Minibinder variants against SsrA-binding protein

Target, SsrA-binding protein: MSGKLLLKNRRATYEYEIFKKFEAGIVLIGAEVKSLRAGSGSFFGSYVKLLSGEAYLLNAQITPYKFADNHDYDPKRTRKLLLHKKELAEIEELSTQKGRALIPLAFVLKDRNIKLEFAVARGKKQHDKRQDLKKKAQARDTAREMKGRW

Starting binder: PSPYEIAIAKVIARQQYLKDQMDFYEEQLDKLEEGSDEGNATKAAYFAAMFADAMLEELKAKLYREEDIVDKLLNQ

Folding the sequences together gives this model.
Amino acid sequence: MSGKLLLKNRRATYEYEIFKKFEAGIVLIGAEVKSLRAGSGSFFGSYVKLLSGEAYLLNAQITPYKFADNHDYDPKRTRKLLLHKKELAEIEELSTQKGRALIPLAFVLKDRNIKLEFAVARGKKQHDKRQDLKKKAQARDTAREMKGRW
Amino acid sequence: PSPYEIAIAKVIARQQYLKDQMDFYEEQLDKLEEGSDEGNATKAAYFAAMFADAMLEELKAKLYREEDIVDKLLNQ
Repeated sequence: MSGKLLLKNRRATYEYEIFKKFEAGIVLIGAEVKSLRAGSGSFFGSYVKLLSGEAYLLNAQITPYKFADNHDYDPKRTRKLLLHKKELAEIEELSTQKGRALIPLAFVLKDRNIKLEFAVARGKKQHDKRQDLKKKAQARDTAREMKGRW
Repeated sequence: PSPYEIAIAKVIARQQYLKDQMDFYEEQLDKLEEGSDEGNATKAAYFAAMFADAMLEELKAKLYREEDIVDKLLNQ
């Protein structure tokens, strides 16, 4: 059962073949909850990463809420995902196969809580140079973010 | 209304236009032959609209942050 859709990753279902979907809690601050309830954010360039037995949403933007103190707020800050150990183990097993990635699909409001839907997926094949350049840019951005932020 | 409020309203209106365009392109792509000239052109337009909407979301974030900074400076 899906809750209320707050923000959709339109690119994900078009660019990726989805193998299995998951739903996670996400650690948010109060201002971010208010922004997402207004649908204010972007999944552009975002992904999910497993690191040290935990899952994180990287590079997703949650736009600053107008009436919050936004002085030190980073809209693209890394956010921890809340998953059971059994789910994390399954995700790790499924995602270690070559060419698979963890792709966010949507923020949904479910039982008064915001959840992240995401998937184990693989990029669809394309037969043009633009797709090859995009894959290179995504790989470079991912490596830079992991190296430069941690 | 402040200059920031005016700019943000224009960004929101443009984003709605882009979202409507993306919905239209999704419907067209469901009908078009994969790899055809028309399909490829429609896909390019769809990704351009998606990119533009993402950039406008980033601009909106900056406008909100700049508005907050200016408000704090004026109230010191």

The structures and binding effects described here, however plausible, were computed rather than measured.

Trial 1. Y46E was made in the starting binder, the initial working design, replacing a helix 2 tyrosine that only grazed target R10. The resulting complex was predicted to be looser, and the change was dropped. The variant had no reliable pose, and so faint an original contact did not explain the loss.

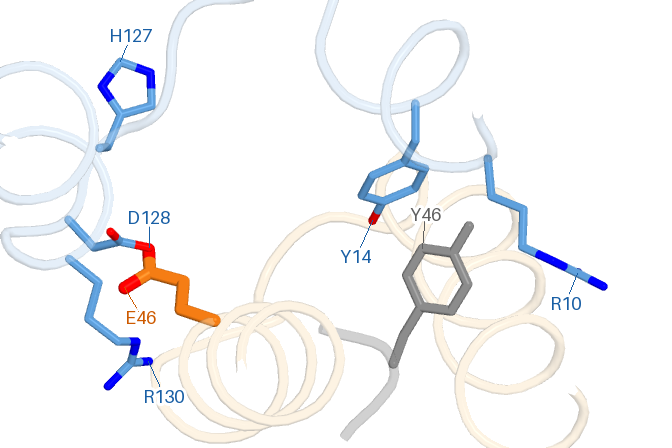
Y46E near target R10 and Y14, with the old side chain in gray, the new one in orange and target residues in blue. Dashes in these pictures mark polar contacts in a single prediction; a bond that most other predictions lack is treated as absent in the text.

Trial 2. E26N/A61T altered a helix 1 glutamate that formed a salt bridge with target R10 and a helix 2 alanine that sat against target P64. Grafting the pair onto the working design loosened its predicted grip. The new contacts could not be placed with confidence. Losing the charge or crowding the proline with a branched side chain could each have contributed.

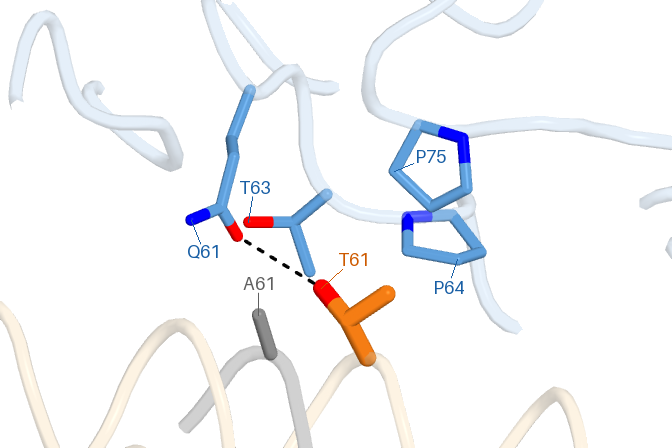
A61T beside target T63, P64 and P75.

Trial 3. E26Q/E57Y neutralized the same partner of target R10 and replaced binder E57, which hydrogen-bonded to target S40, T63 and the backbone of G41. In this binder, the pair reduced predicted binding. No dependable pose emerged. A tyrosine ring probably fitted poorly where a carboxylate had accepted hydrogen bonds from the target's loops, though E26Q may have shared the blame.

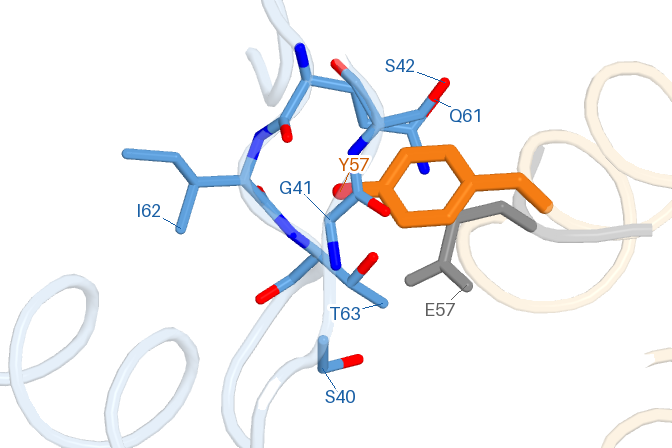
E57Y among target S40, G41, S42 and T63.

Trial 4. E26K/F51Y reversed the charge facing target R10 and added a hydroxyl to a helix 2 ring that rested on target F44. For binding to the target, the combination was computed to be detrimental. Its bound position was uncertain. Repulsion between the lysine and target R10 was a plausible cause, but the effect of F51Y could not be separated out.

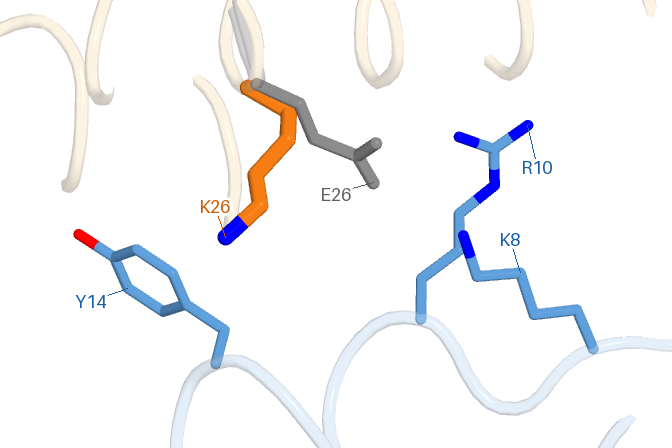
E26K near target K8, R10 and Y14.

Trial 5. E5R/E57D replaced a helix 1 glutamate paired with target K66 and shortened the acid that reached target S40, G41 and T63. Introducing both gave looser predicted binding. The variant could not be positioned reliably. Arginine may have repelled target K66, and aspartate, despite keeping the charge, may have fallen short of its hydrogen-bond partners.

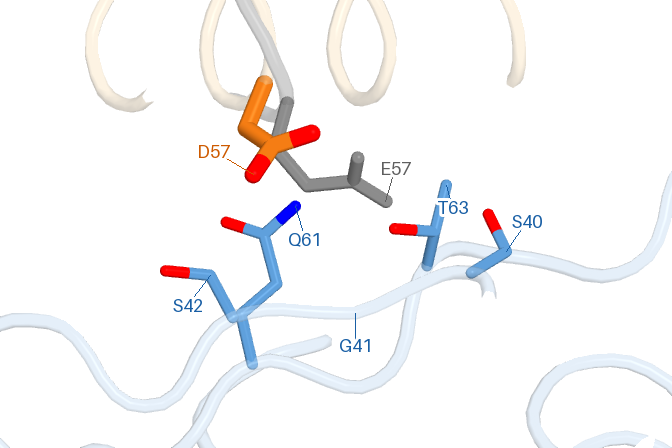
E57D with target S40, G41, S42 and T63.

Trial 6. K19D/L29F changed two helix 1 residues, a lysine that brushed target R10 and a leucine that lay against target Y14. This form of the binder was predicted to grip less tightly, so the starting sequence remained the working design. Without a trustworthy pose the cause stayed unclear, although phenylalanine may have been too bulky beside target Y14.

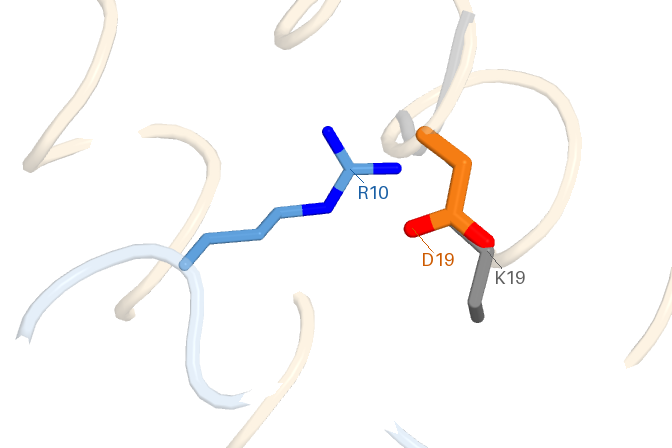
K19D next to target R10.

Trial 7. D68Y replaced a helix 2 aspartate that touched target N70 and hydrogen-bonded to its backbone, but also sat close to the like charge of target D69. The complex was predicted to be tighter, and the variant became the working design. Binder Y68 hydrogen-bonded to target D69 and lay along D69, N70 and H71 in that loop. Relieving the repulsion and covering more of the loop apparently outweighed the contacts lost elsewhere, those of binder K72 with target D69 and binder K43 with target Y14.

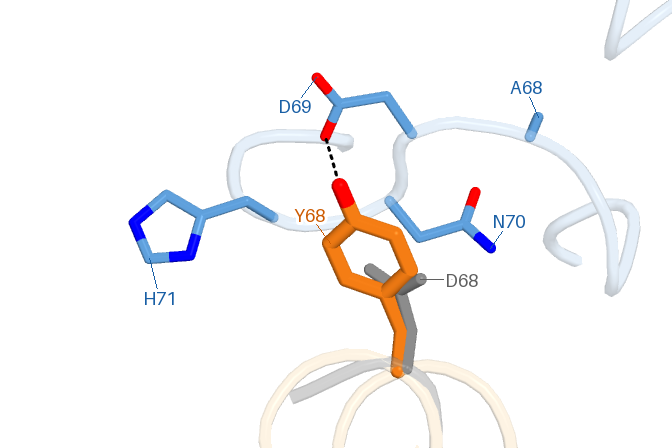
D68Y alongside target A68, D69, N70 and H71.

Trial 8. E26D/E67F shortened the glutamate that now bridged target K8 and R10, and replaced a helix 2 glutamate paired with target K66. Adding these changes to the working design greatly loosened its modelled grip. No convincing pose was found. Salt bridges may have suffered at both ends of the interface, through shorter reach at one and loss of charge at the other.

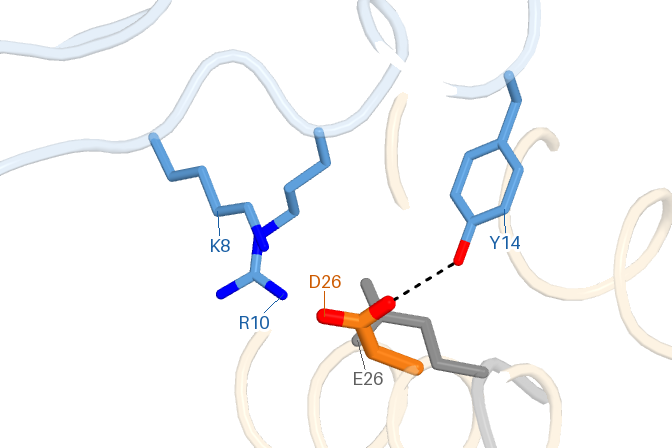
E26D near target K8, R10 and Y14.

Trial 9. R65L replaced a helix 2 arginine that, in the working design, made only glancing contact with target N70 and H71. The change strongly boosted predicted binding and was carried forward with D68Y. The leucine nestled against target P64 and P75, while binder K43 regained target Y14 and binder E57 added packing against target S40. Proline rings offer a nonpolar surface, which likely suited a compact hydrophobic side chain better than a long, charged one.

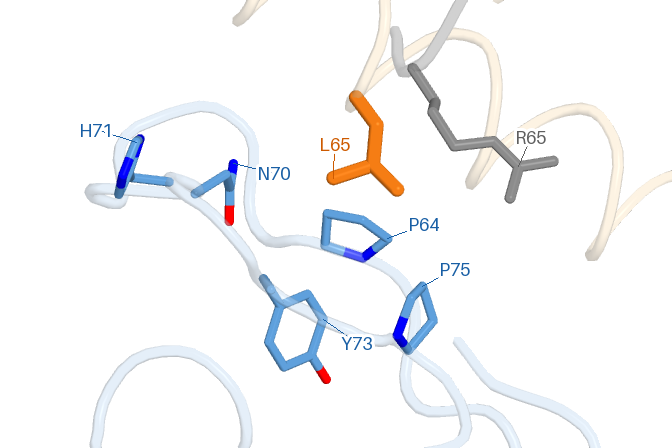
R65L with target P64, N70, H71 and P75.

Trial 10. D30K/E57L changed a helix 1 aspartate with no lasting target contact, along with the glutamate hydrogen-bonded to target S40, G41 and T63. For predicted binding, the pair was highly detrimental and was discarded. The pose was unresolved. Leucine cannot make side-chain hydrogen bonds, so it probably left this polar site unsatisfied, though D30K may also have contributed.

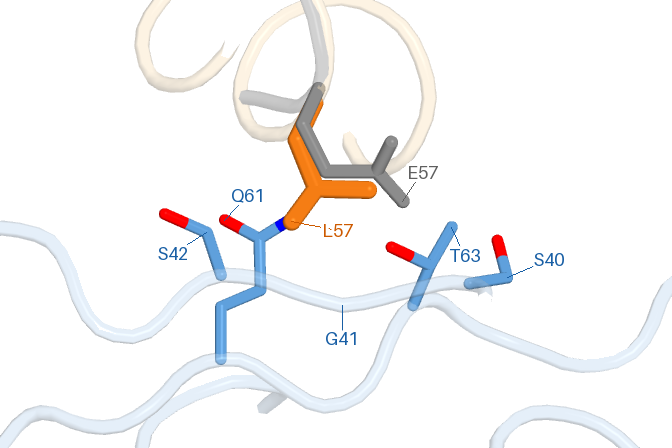
E57L among target S40, G41, S42 and T63.

Trial 11. E57K alone reversed the charge of the glutamate held between target S40, G41 and T63. Introducing it led to much looser predicted binding. No reliable bound arrangement emerged. Lysine donates hydrogen bonds where glutamate accepts them, and together with the tyrosine, aspartate and leucine variants, this suggested that the site needed both a carboxylate and glutamate's reach.

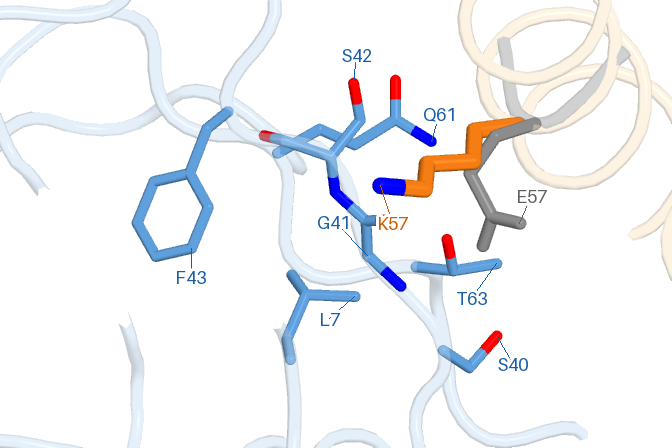
E57K with target S40, G41, Q61 and T63.

Trial 12. D30K was made on its own, at the helix 1 position that had no persistent contact with the target. The D30K form was predicted to hold the target less tightly and was set aside. The lysine found no steady partner either, so the contacts did not explain the result. The loss was smaller than in trial 10, consistent with E57L having added harm there.

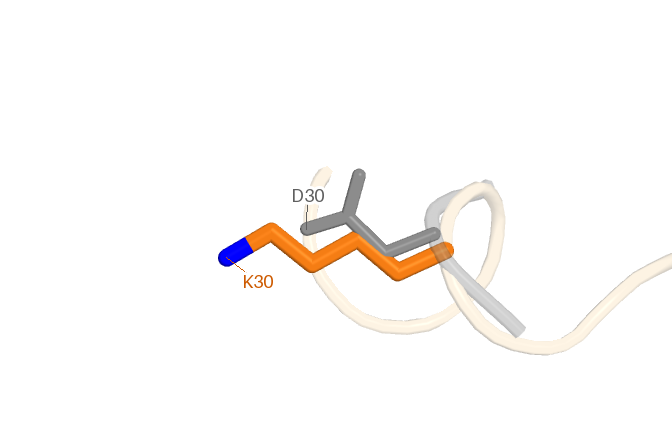
D30K on the binder, with no target residue close enough to be drawn.

Trial 13. E26Y/K43Y put tyrosines in place of the glutamate bridging target K8 and R10 and the helix 2 lysine resting on target Y14. The complex was expected to be far looser than with the working design. Its geometry was too uncertain to assign contacts. Losing the salt bridges was a plausible cause, since every variant lacking binder E26 fared worse, but that residue was never changed alone.

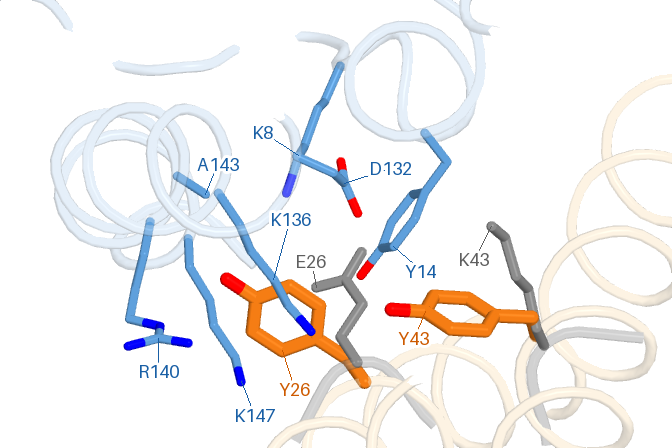
E26Y/K43Y with target residues including K8, Y14 and R140.

Trial 14. K19R exchanged the lysine at the fringe of target R10 for another positive residue. Grafting it onto the working design left the predicted grip about the same, and the lysine was retained. The arginine hydrogen-bonded to the backbone of target G39. That bond may have gained too little to offset the cost of shedding water and ordering a flexible side chain.

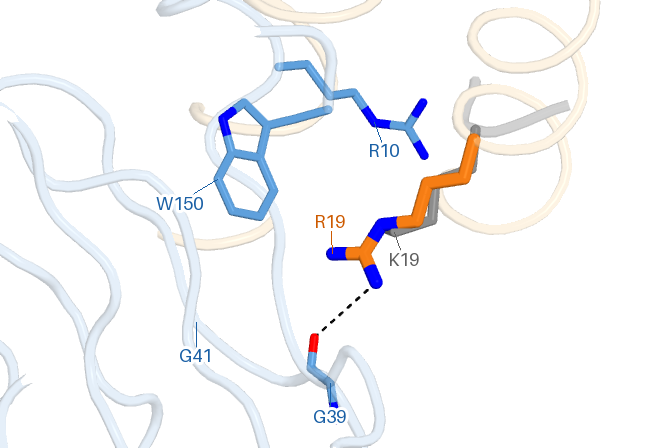
K19R near target R10, G39 and G41.

Trial 15. M50Y replaced a helix 2 methionine lying against target R10 and R11. In this binder, the change did not appreciably alter computed binding and was not kept. The tyrosine touched target R11 and F44 but not R10, while binder K43 lost target Y14 and binder E57 lost its packing against target S40. The gains and losses seemed to cancel.

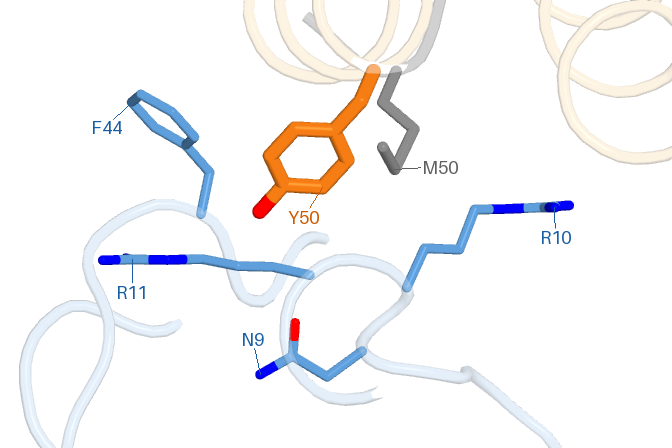
M50Y with target R10, R11 and F44.

Trial 16. K43T put a short, branched residue in place of the lysine that leaned on target Y14. For binding, it was predicted to be strongly detrimental, and the lysine stayed. The threonine made no steady target contact, and the binder shifted on the target. The missing contact alone was a weak explanation, because it had also disappeared in trials 7 and 15 without a net penalty. Threonine's poorer fit to a helix may have mattered.

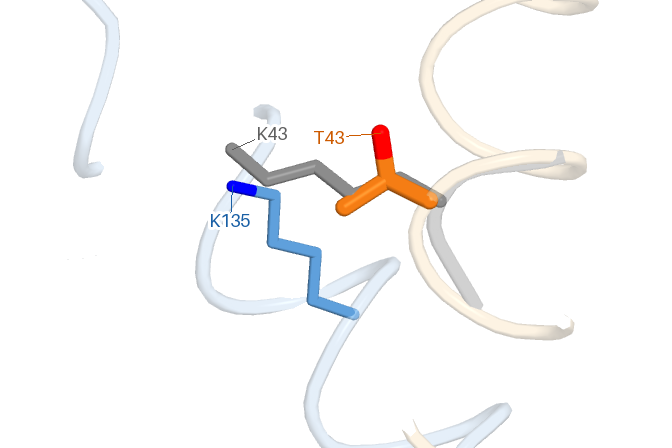
K43T with target K135.

Trial 17. Y46L/F51D replaced two helix 2 aromatics, a tyrosine that by now rested on target Y14 and a phenylalanine against target F44. Introducing the pair gave tighter predicted binding, and both changes were kept. Binder L46 maintained the contact with target Y14, and binder D51 formed a salt bridge with target R11. Binder E26 and M50 also came against target Y14, while binder M55 lost target F44. The new charge pair and closer packing around the tyrosine may both have helped, but neither change was tested alone.

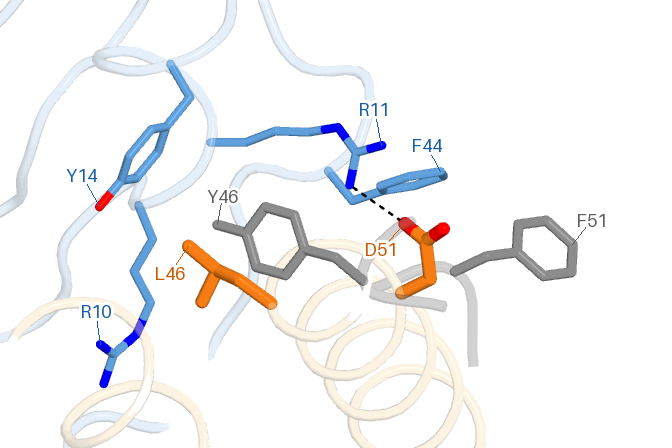
Y46L/F51D with target R10, R11, Y14 and F44.

The best design overall carried Y46L/F51D/R65L/D68Y. It was predicted to bind far better than the starting binder, with a confidently modelled interface.

Final binder: PSPYEIAIAKVIARQQYLKDQMDFYEEQLDKLEEGSDEGNATKAALFAAMDADAMLEELKAKLYLEEYIVDKLLNQ

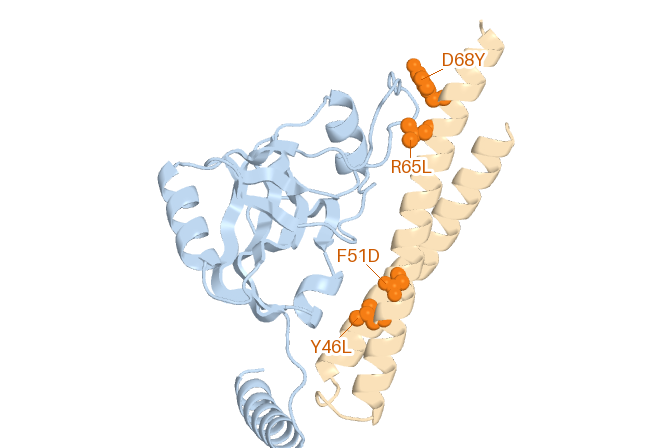
The whole final complex, with the target in pale blue, the binder in pale orange and the side chains of Y46L/F51D/R65L/D68Y as orange spheres.

Taken together, the predictions favored a binder that met this target's basic residues with acids: E5 and E67 for target K66, D23 and E26 for target R10, D51 for target R11, and E58 for target K76. The clearest single requirement was glutamate at binder position 57, hydrogen-bonding to target S40, G41 and T63. Nonpolar contacts supplied much of the rest, with binder L29, L46, F47 and M50 around target Y14, binder A54 on target F44, and binder A61 and Y64 on target P64. Single changes supported leucine at binder position 65, against target P64 and P75, and tyrosine at position 68, along the target loop from D69 to H71.

The predictions argued against an acid facing target D69, an arginine beside the target's proline patch, and any tested replacement of binder E57 or, less conclusively, E26. They also favored keeping binder D30 and K43, although neither made a steady contact in the final complex.